Shaping an antibody to a glycosyltransferase strand and loop

A stretch of exposed strand running into a charged loop poses a mixed chemical problem. Its backbone needs hydrogen-bond partners, its greasy patches need cover, and its charges need something in return for the water they give up. Here that surface belongs to a glycosyltransferase 2-like domain-containing protein from Bifidobacterium breve, and the binder is an antibody Fv. Every structure and outcome below is a computational prediction, and none comes from an assay.

The target sequence: MNVTQRQDWDTSILESISNNSTIDVSVIVPCYKVEQFVRDCIKSITEQRTSANFEILAIDDGSPDKTGIILDELAKTDSRIRVIHQDNRGLSGTRNTGIGLARGETLMFVDSDDI

The starting binder: VH: EVKLHQSGAELVNPGASVKISCKAPGYKFTISYFEWVKQRPGHGLEWIGEIQTFRGETNYNEKFKDKATFTADTSSNTAYMQLSSLTSDDSAVYYCAKAQVQYWGQGTTVTVSS VL: DIELTQSPSSMYASLGERVTITCKASQDVGDDLNWFQQKPGKSPKTLIYHADELADGVPSRFSGSGSGQDYSLIISSLEFEDMGIYYCLQAEDYPYTFGGGTKLELK

Folding the sequences together gives this model.
Amino acid sequence: MNVTQRQDWDTSILESISNNSTIDVSVIVPCYKVEQFVRDCIKSITEQRTSANFEILAIDDGSPDKTGIILDELAKTDSRIRVIHQDNRGLSGTRNTGIGLARGETLMFVDSDDI
Amino acid sequence: EVKLHQSGAELVNPGASVKISCKAPGYKFTISYFEWVKQRPGHGLEWIGEIQTFRGETNYNEKFKDKATFTADTSSNTAYMQLSSLTSDDSAVYYCAKAQVQYWGQGTTVTVSS
Amino acid sequence: DIELTQSPSSMYASLGERVTITCKASQDVGDDLNWFQQKPGKSPKTLIYHADELADGVPSRFSGSGSGQDYSLIISSLEFEDMGIYYCLQAEDYPYTFGGGTKLELK
Repeated sequence: MNVTQRQDWDTSILESISNNSTIDVSVIVPCYKVEQFVRDCIKSITEQRTSANFEILAIDDGSPDKTGIILDELAKTDSRIRVIHQDNRGLSGTRNTGIGLARGETLMFVDSDDI
Repeated sequence: EVKLHQSGAELVNPGASVKISCKAPGYKFTISYFEWVKQRPGHGLEWIGEIQTFRGETNYNEKFKDKATFTADTSSNTAYMQLSSLTSDDSAVYYCAKAQVQYWGQGTTVTVSS
Repeated sequence: DIELTQSPSSMYASLGERVTITCKASQDVGDDLNWFQQKPGKSPKTLIYHADELADGVPSRFSGSGSGQDYSLIISSLEFEDMGIYYCLQAEDYPYTFGGGTKLELK
């Protein structure tokens, strides 16, 4: 796995994750102006029947609508959902953020407006 | 709506340095891109550069790379620009901007005494 | 560096008139083109981002269009408050660059 340089976050949280977590798949979900779809998109991923340990890396690309708020709400109910907010950089920039922050051995990209 | 707040006006001597701050609101765990822009009367707008708060990555306009130094504090979502070795050419209004110059601060006037 | 050429550099227009300001890029800037309005003594105010997206709180008489190298800012019916200097900016490639400005005055 090519490990991208990580930003130091809250040290206690990062130490807990790195000590005991093995994540098979990072599901990268770029989100921009998708308040109407994002809840259903994330739900379809959380409802997957799989033995794989996965994280959902949902990246709010500076959405002006309720997309970011909805993502934060969803993350409160499912610890597999990891929300990152960023200034708008477009789809390519958002995917690059996802690649740089992903913890999984395998990456998967999901379009947030597909259900 | 994003509202950017810059530090106040500066009156400084030639050869001195000044540090301008720019604070933005944001979501928890925000990766921010701050830009800096110079405006002098009769000279239009000049982009000085950009800093990304997540890794501190900077991109300077070549014209300003020996003049400006960017830093940021991710925990407070605050960017800083230090201007060094000030001359009269550095007297200007300096704006911070955010997200590829989609949002603007109120500006900080720097006056270098002659 | 990507050069942005605004036209006209200045103009007079009457209330209610349709106004078009253009910005031509020396190379393709996609939708990474923003428009700003600046009034005397004030900071710039974003009107349009992503070439055609209206910023929050901006009246619907403003619109943006264009792609590639040719972009326009359109004021469908000029109001008294629309006086000022208008700038375009490309954020496609470093260094980001501004157009030279268009001064809009009421006739």

Positions run sequentially along each chain, without a standard antibody numbering scheme. Binder residues are labelled heavy or light. In the starting model, heavy CDR-H1 lies along the target's strand from I84 to Q86. In the loop beyond, target D87 forms a salt bridge with heavy K98, and target R89 forms one with heavy E50. Each variant is compared with the parent sequence, meaning the best design so far.

A first pass with T to H at heavy position 30, in CDR-H1, seems to hurt predicted binding badly. The threonine only grazes target H85, yet with histidine the model finds no dependable way to seat the binder. The ring may be awkward so close to the strand. The threonine stays.

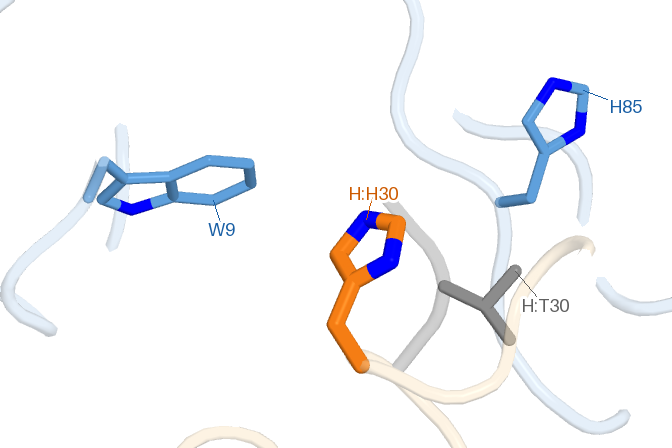
T to H at heavy position 30, overlaid on the parent pose near target W9 and H85, with the old side chain gray, the new one orange and the target blue. These views use one predicted model apiece and draw its polar contacts as dashes; a bond that most other predictions lack is treated as absent in the text.

As for Q to K at heavy position 102, in CDR-H3, the binder is predicted to bind about as well as before. The glutamine is marginally in contact with target N88, and lysine hydrogen-bonds to it. Both are flexible and polar, and the bond brings no clear gain, so glutamine remains.

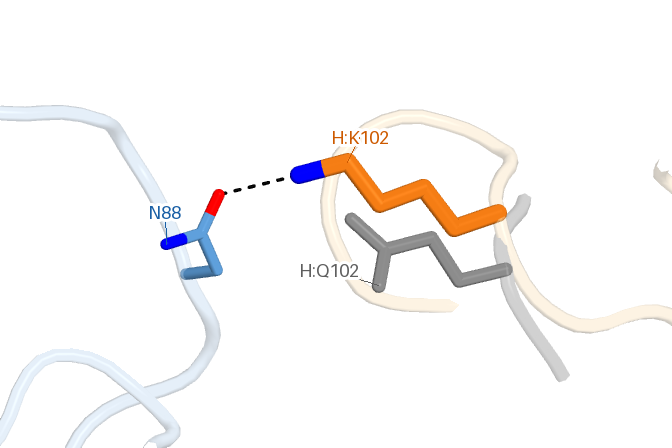
Q to K at heavy position 102, beside target N88.

With F to L at heavy position 29, in CDR-H1, predicted binding goes up. Phenylalanine holds target H85 through a hydrogen bond between backbones. Leucine instead rests against target H85, Q86 and D87, and heavy T30 now settles against H85 too. Trading the rigid ring for a smaller side chain may let the loop follow the strand more closely. This variant becomes the parent sequence.

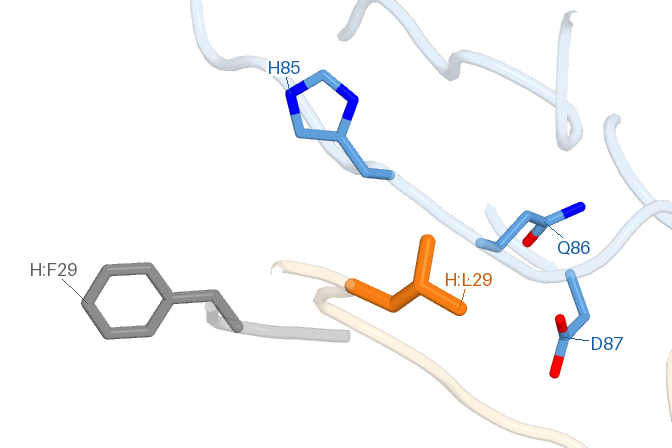
F to L at heavy position 29, with the old binder overlaid on the new pose near target H85, Q86 and D87.

The variant with K to T at heavy position 28, also in CDR-H1, is predicted to bind more avidly than the parent sequence. Lysine just brushes target H85 and threonine makes no lasting contact, so the contacts do not explain the gain. The replacement is carried forward.

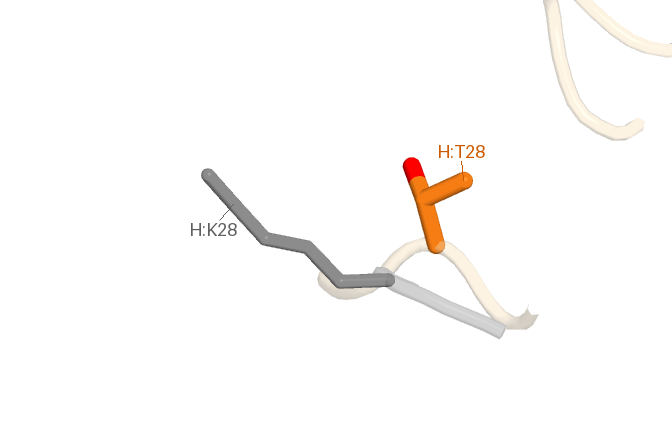
K to T at heavy position 28, with no target residue near enough to draw.

For A to N at heavy position 99, in CDR-H3, predicted affinity is far lower than the parent's. Alanine sits against target D87, whereas asparagine leaves the binder without a reliable pose. There is probably little room for a larger, polar group here. Alanine is retained.

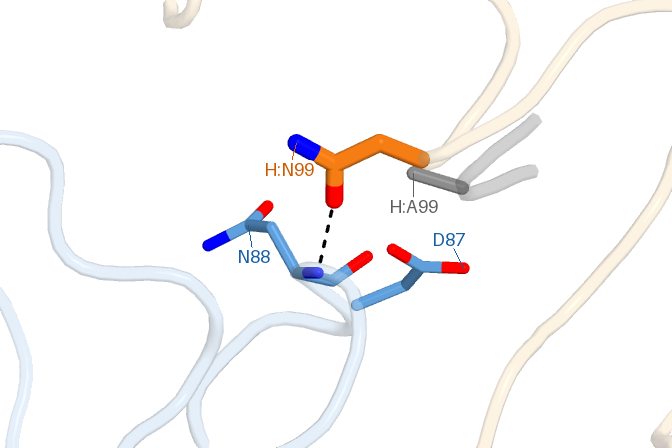
A to N at heavy position 99, beside target D87 and N88.

If you change I to G at heavy position 31, in CDR-H1, predicted binding falls sharply. Isoleucine lies against target I84 and Q86 while its backbone hydrogen-bonds to those of H85 and D87. With glycine, no convincing complex emerges. Removing the side chain likely costs both hydrophobic cover and the stiffness that lines up those bonds, and isoleucine stays.

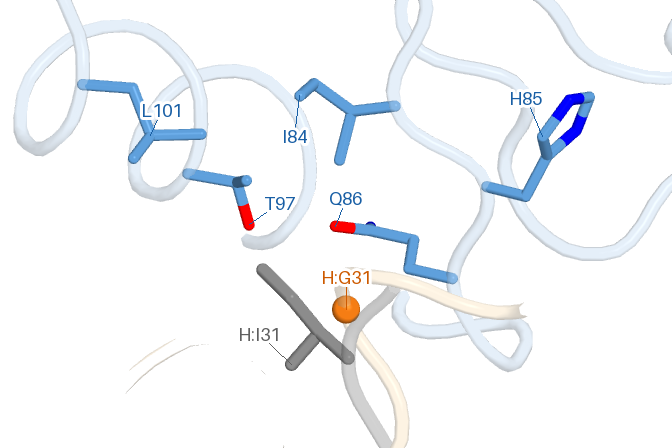
I to G at heavy position 31, among target I84, H85, Q86, T97 and L101.

Trying R to K at heavy position 55, in CDR-H2, seems neutral for predicted binding. Arginine hydrogen-bonds to the backbone of target G100, in a helix. Lysine keeps the charge but makes no persistent contact, while heavy Y33 gains packing against target D87. The arginine's bond looks dispensable, though the parent sequence is unchanged.

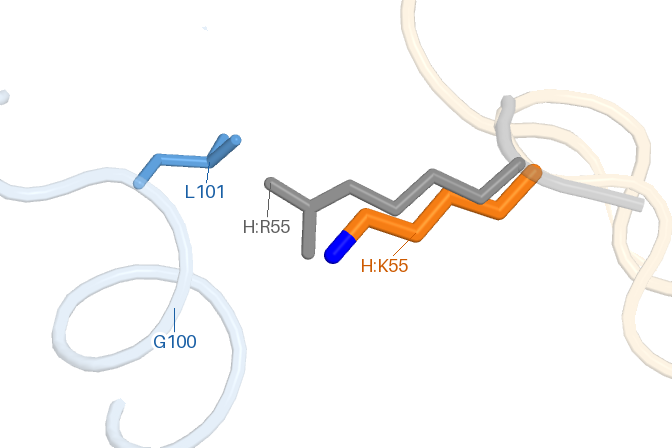
R to K at heavy position 55, near target G100 and L101.

As for Q to L at heavy position 102, the binder ends up binding far worse in the model. In the current parent, glutamine hydrogen-bonds to target N88. Leucine cannot do that and loses touch with the target. Since lysine was tolerated, the position seems to need a polar tip, and glutamine is kept.

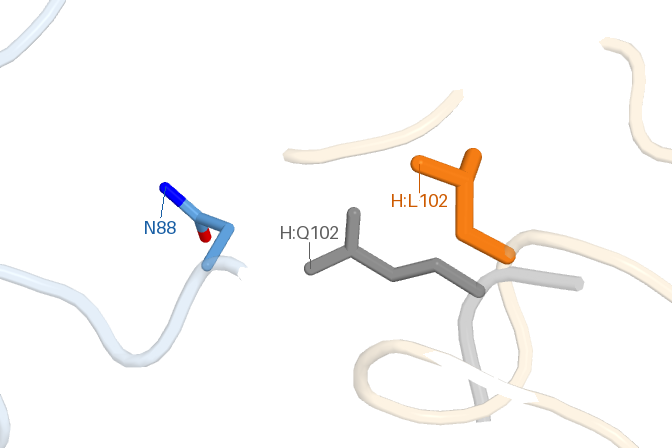
Q to L at heavy position 102, beside target N88.

With T to I at heavy position 30, computed binding goes down steeply. By now the threonine nestles against target I84 and H85 and bonds to the H85 backbone through both its own backbone and its side chain. Isoleucine keeps only the bond between backbones. It is branched like threonine but bulkier and without a hydroxyl, which suggests that a compact polar group matters. Threonine stays.

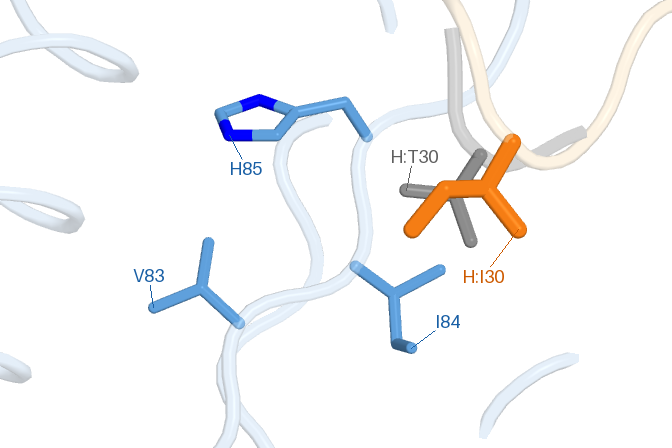
T to I at heavy position 30, alongside target V83, I84 and H85.

The variant pairing T to D at heavy position 30 with Y to W at light position 49 is expected to bind more avidly than the parent sequence. Aspartate, also short and polar, preserves the hydrogen bonding to target H85 and the packing on I84, though not the packing on H85. The tryptophan, a framework residue, just reaches target Y32, where the tyrosine had no regular contact. Heavy Y33 also gains packing against target D87, and light E53 against target K33. Neither replacement can be credited alone, and both enter the parent sequence.

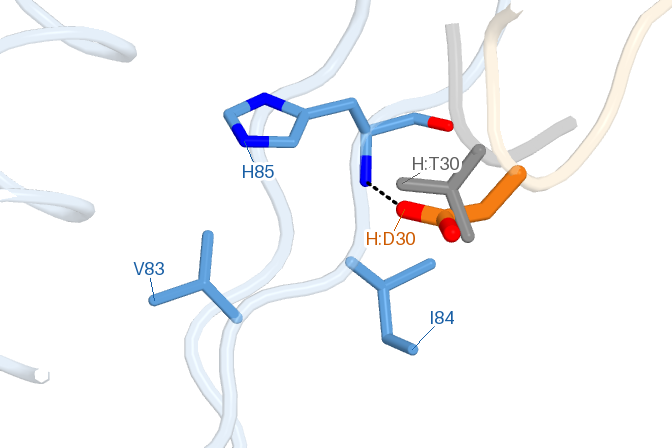
T to D at heavy position 30, alongside target V83, I84 and H85.

For L to V at heavy position 29, computed affinity is close to the parent's. The shorter valine still meets target H85 and Q86 but no longer D87, which picks up a hydrogen bond from heavy Y27. Heavy D30, heavy Y33 and light E53 each lose some packing. These changes may roughly cancel, and leucine remains.

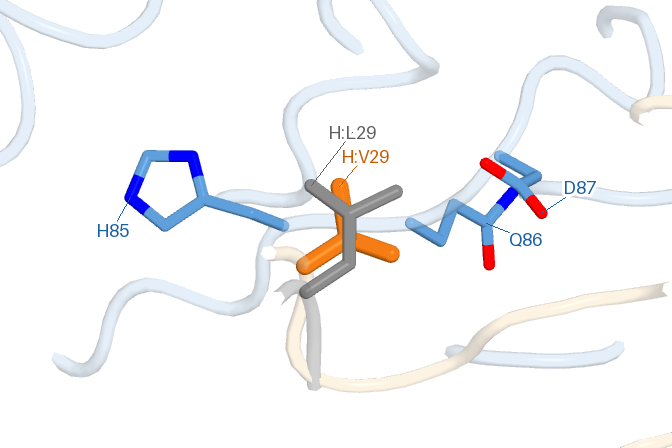
L to V at heavy position 29, near target H85, Q86 and D87.

If you change L to H at heavy position 29, predicted binding stays about level. Histidine keeps leucine's packing on target H85 and Q86, and hydrogen-bonds to D87 and to the backbones of Q86 and D87. Heavy Y27 also engages D87, but heavy Y33, light H50 and light E53 lose packing. New hydrogen bonds must repay the cost of displacing water, which may be why they bring no net gain. Leucine is kept.

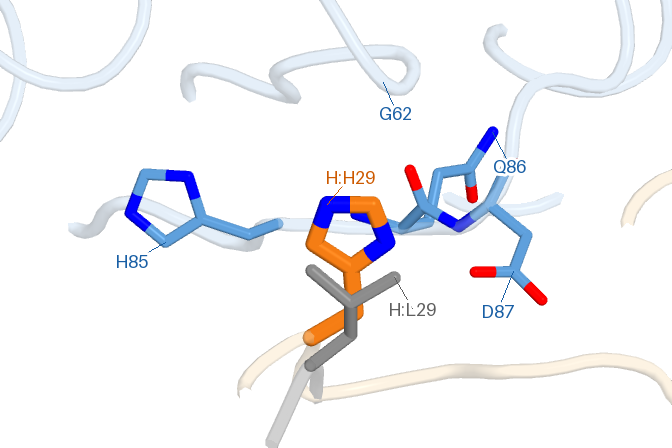
L to H at heavy position 29, near target G62, H85, Q86 and D87.

A pass with D to E at heavy position 30 and A to M at heavy position 99 seems to hurt predicted binding severely. The parent residues touch target I84 and H85, and target D87, respectively, but the variant cannot be placed with confidence. Both side chains grow longer, and either could cause crowding. Neither is adopted.

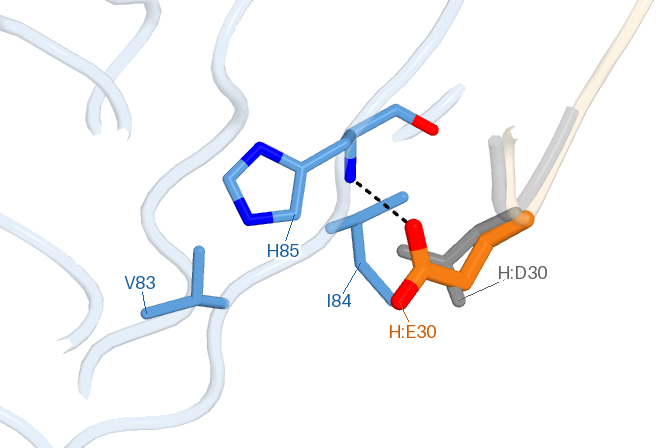
D to E at heavy position 30, alongside target V83, I84 and H85.

As for A to G at heavy position 99, the binder is predicted to bind worse. Glycine only skims target D87 and N88, and heavy Y33 and K98 lose their packing on D87. A new salt bridge from heavy E35 to target R89 does not make up the difference. Given the asparagine result, alanine's methyl group looks well sized for this spot, and it stays.

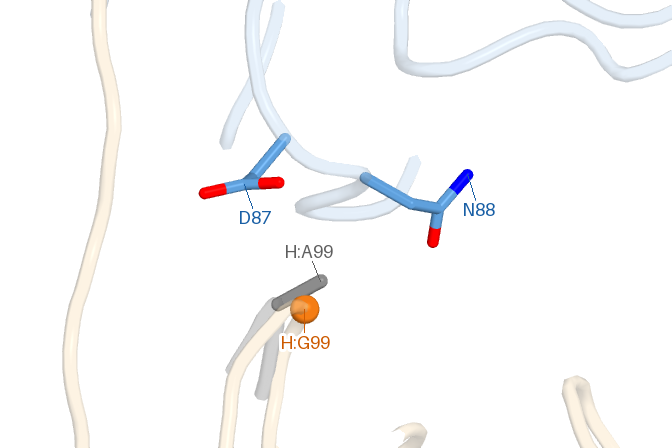
A to G at heavy position 99, with the old binder overlaid on the new pose near target D87 and N88.

With Y to R at heavy position 33, in CDR-H1, and Y to A at light position 96, in CDR-L3, predicted binding drops a long way. Heavy Y33 lies against target D87 and R89 and makes a backbone hydrogen bond to D87, while light Y96 hydrogen-bonds to R89. The variant yields no trustworthy pose. Putting a positive charge near R89 and removing one of its partners are both plausible causes, and the pair cannot separate them. Both tyrosines remain.

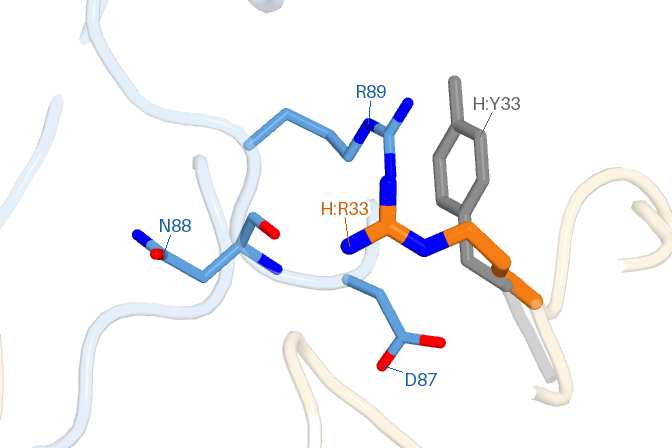
Y to R at heavy position 33, overlaid on the parent pose near target D87, N88 and R89.

The variant with D to H at heavy position 30 and S to R at heavy position 32, both in CDR-H1, is predicted to bind far less avidly than the parent sequence. Histidine retains aspartate's contacts and adds packing on target H85, while arginine, like serine, hardly reaches target D87. Heavy E35 gains a salt bridge to target R89, but heavy K98 and light E53 lose packing on target D87 and K33. These shifts do not readily explain so large a drop, although histidine also fared badly here on its own. Neither replacement is kept.

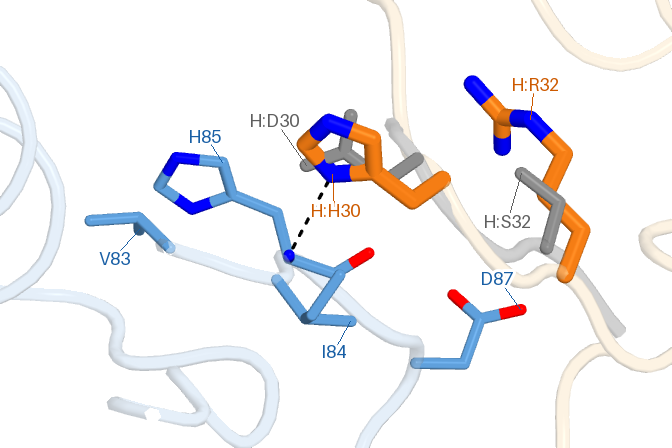
D to H at heavy position 30 and S to R at heavy position 32, near target V83, I84, H85 and D87.

The best design overall carries K to T at heavy position 28, F to L at heavy 29, T to D at heavy 30 and Y to W at light 49. It is predicted to bind far better than the starting antibody, with a confidently modelled interface.

The final sequence: VH: EVKLHQSGAELVNPGASVKISCKAPGYTLDISYFEWVKQRPGHGLEWIGEIQTFRGETNYNEKFKDKATFTADTSSNTAYMQLSSLTSDDSAVYYCAKAQVQYWGQGTTVTVSS VL: DIELTQSPSSMYASLGERVTITCKASQDVGDDLNWFQQKPGKSPKTLIWHADELADGVPSRFSGSGSGQDYSLIISSLEFEDMGIYYCLQAEDYPYTFGGGTKLELK

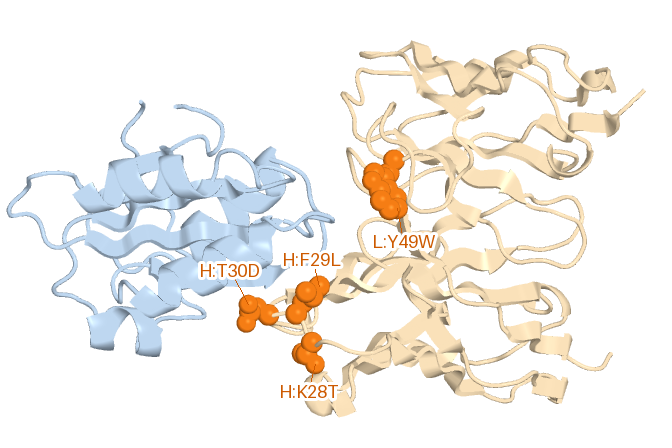
The final complex, with the target pale blue, the binder pale orange and the side chains that differ from the start as orange spheres.

Along this target's strand, the predictions favor a CDR-H1 that pairs with the backbone, using a short polar residue at heavy 30, aspartate or threonine, and a hydrophobic isoleucine at heavy 31. Heavy 29 is more forgiving: leucine outperforms phenylalanine, and valine and histidine do about as well as leucine. Threonine is preferred to lysine at heavy 28, for unclear reasons.

At the target's loop, they favor alanine at heavy 99 beside the salt bridge from heavy K98 to D87, and a polar side chain at heavy 102 for N88. Target R89 is held by heavy E50, Y33 and Q100 and light Y94 and Y96. Light H50 and E53 cover target Y32, with E53 also pairing with K33, and heavy F54 covers target L101, though those binder positions were not varied. The predictions argue against bulk at heavy 30, glycine at heavy 31, either growing or shrinking heavy 99, leucine at heavy 102, and giving up heavy Y33 and light Y96 together.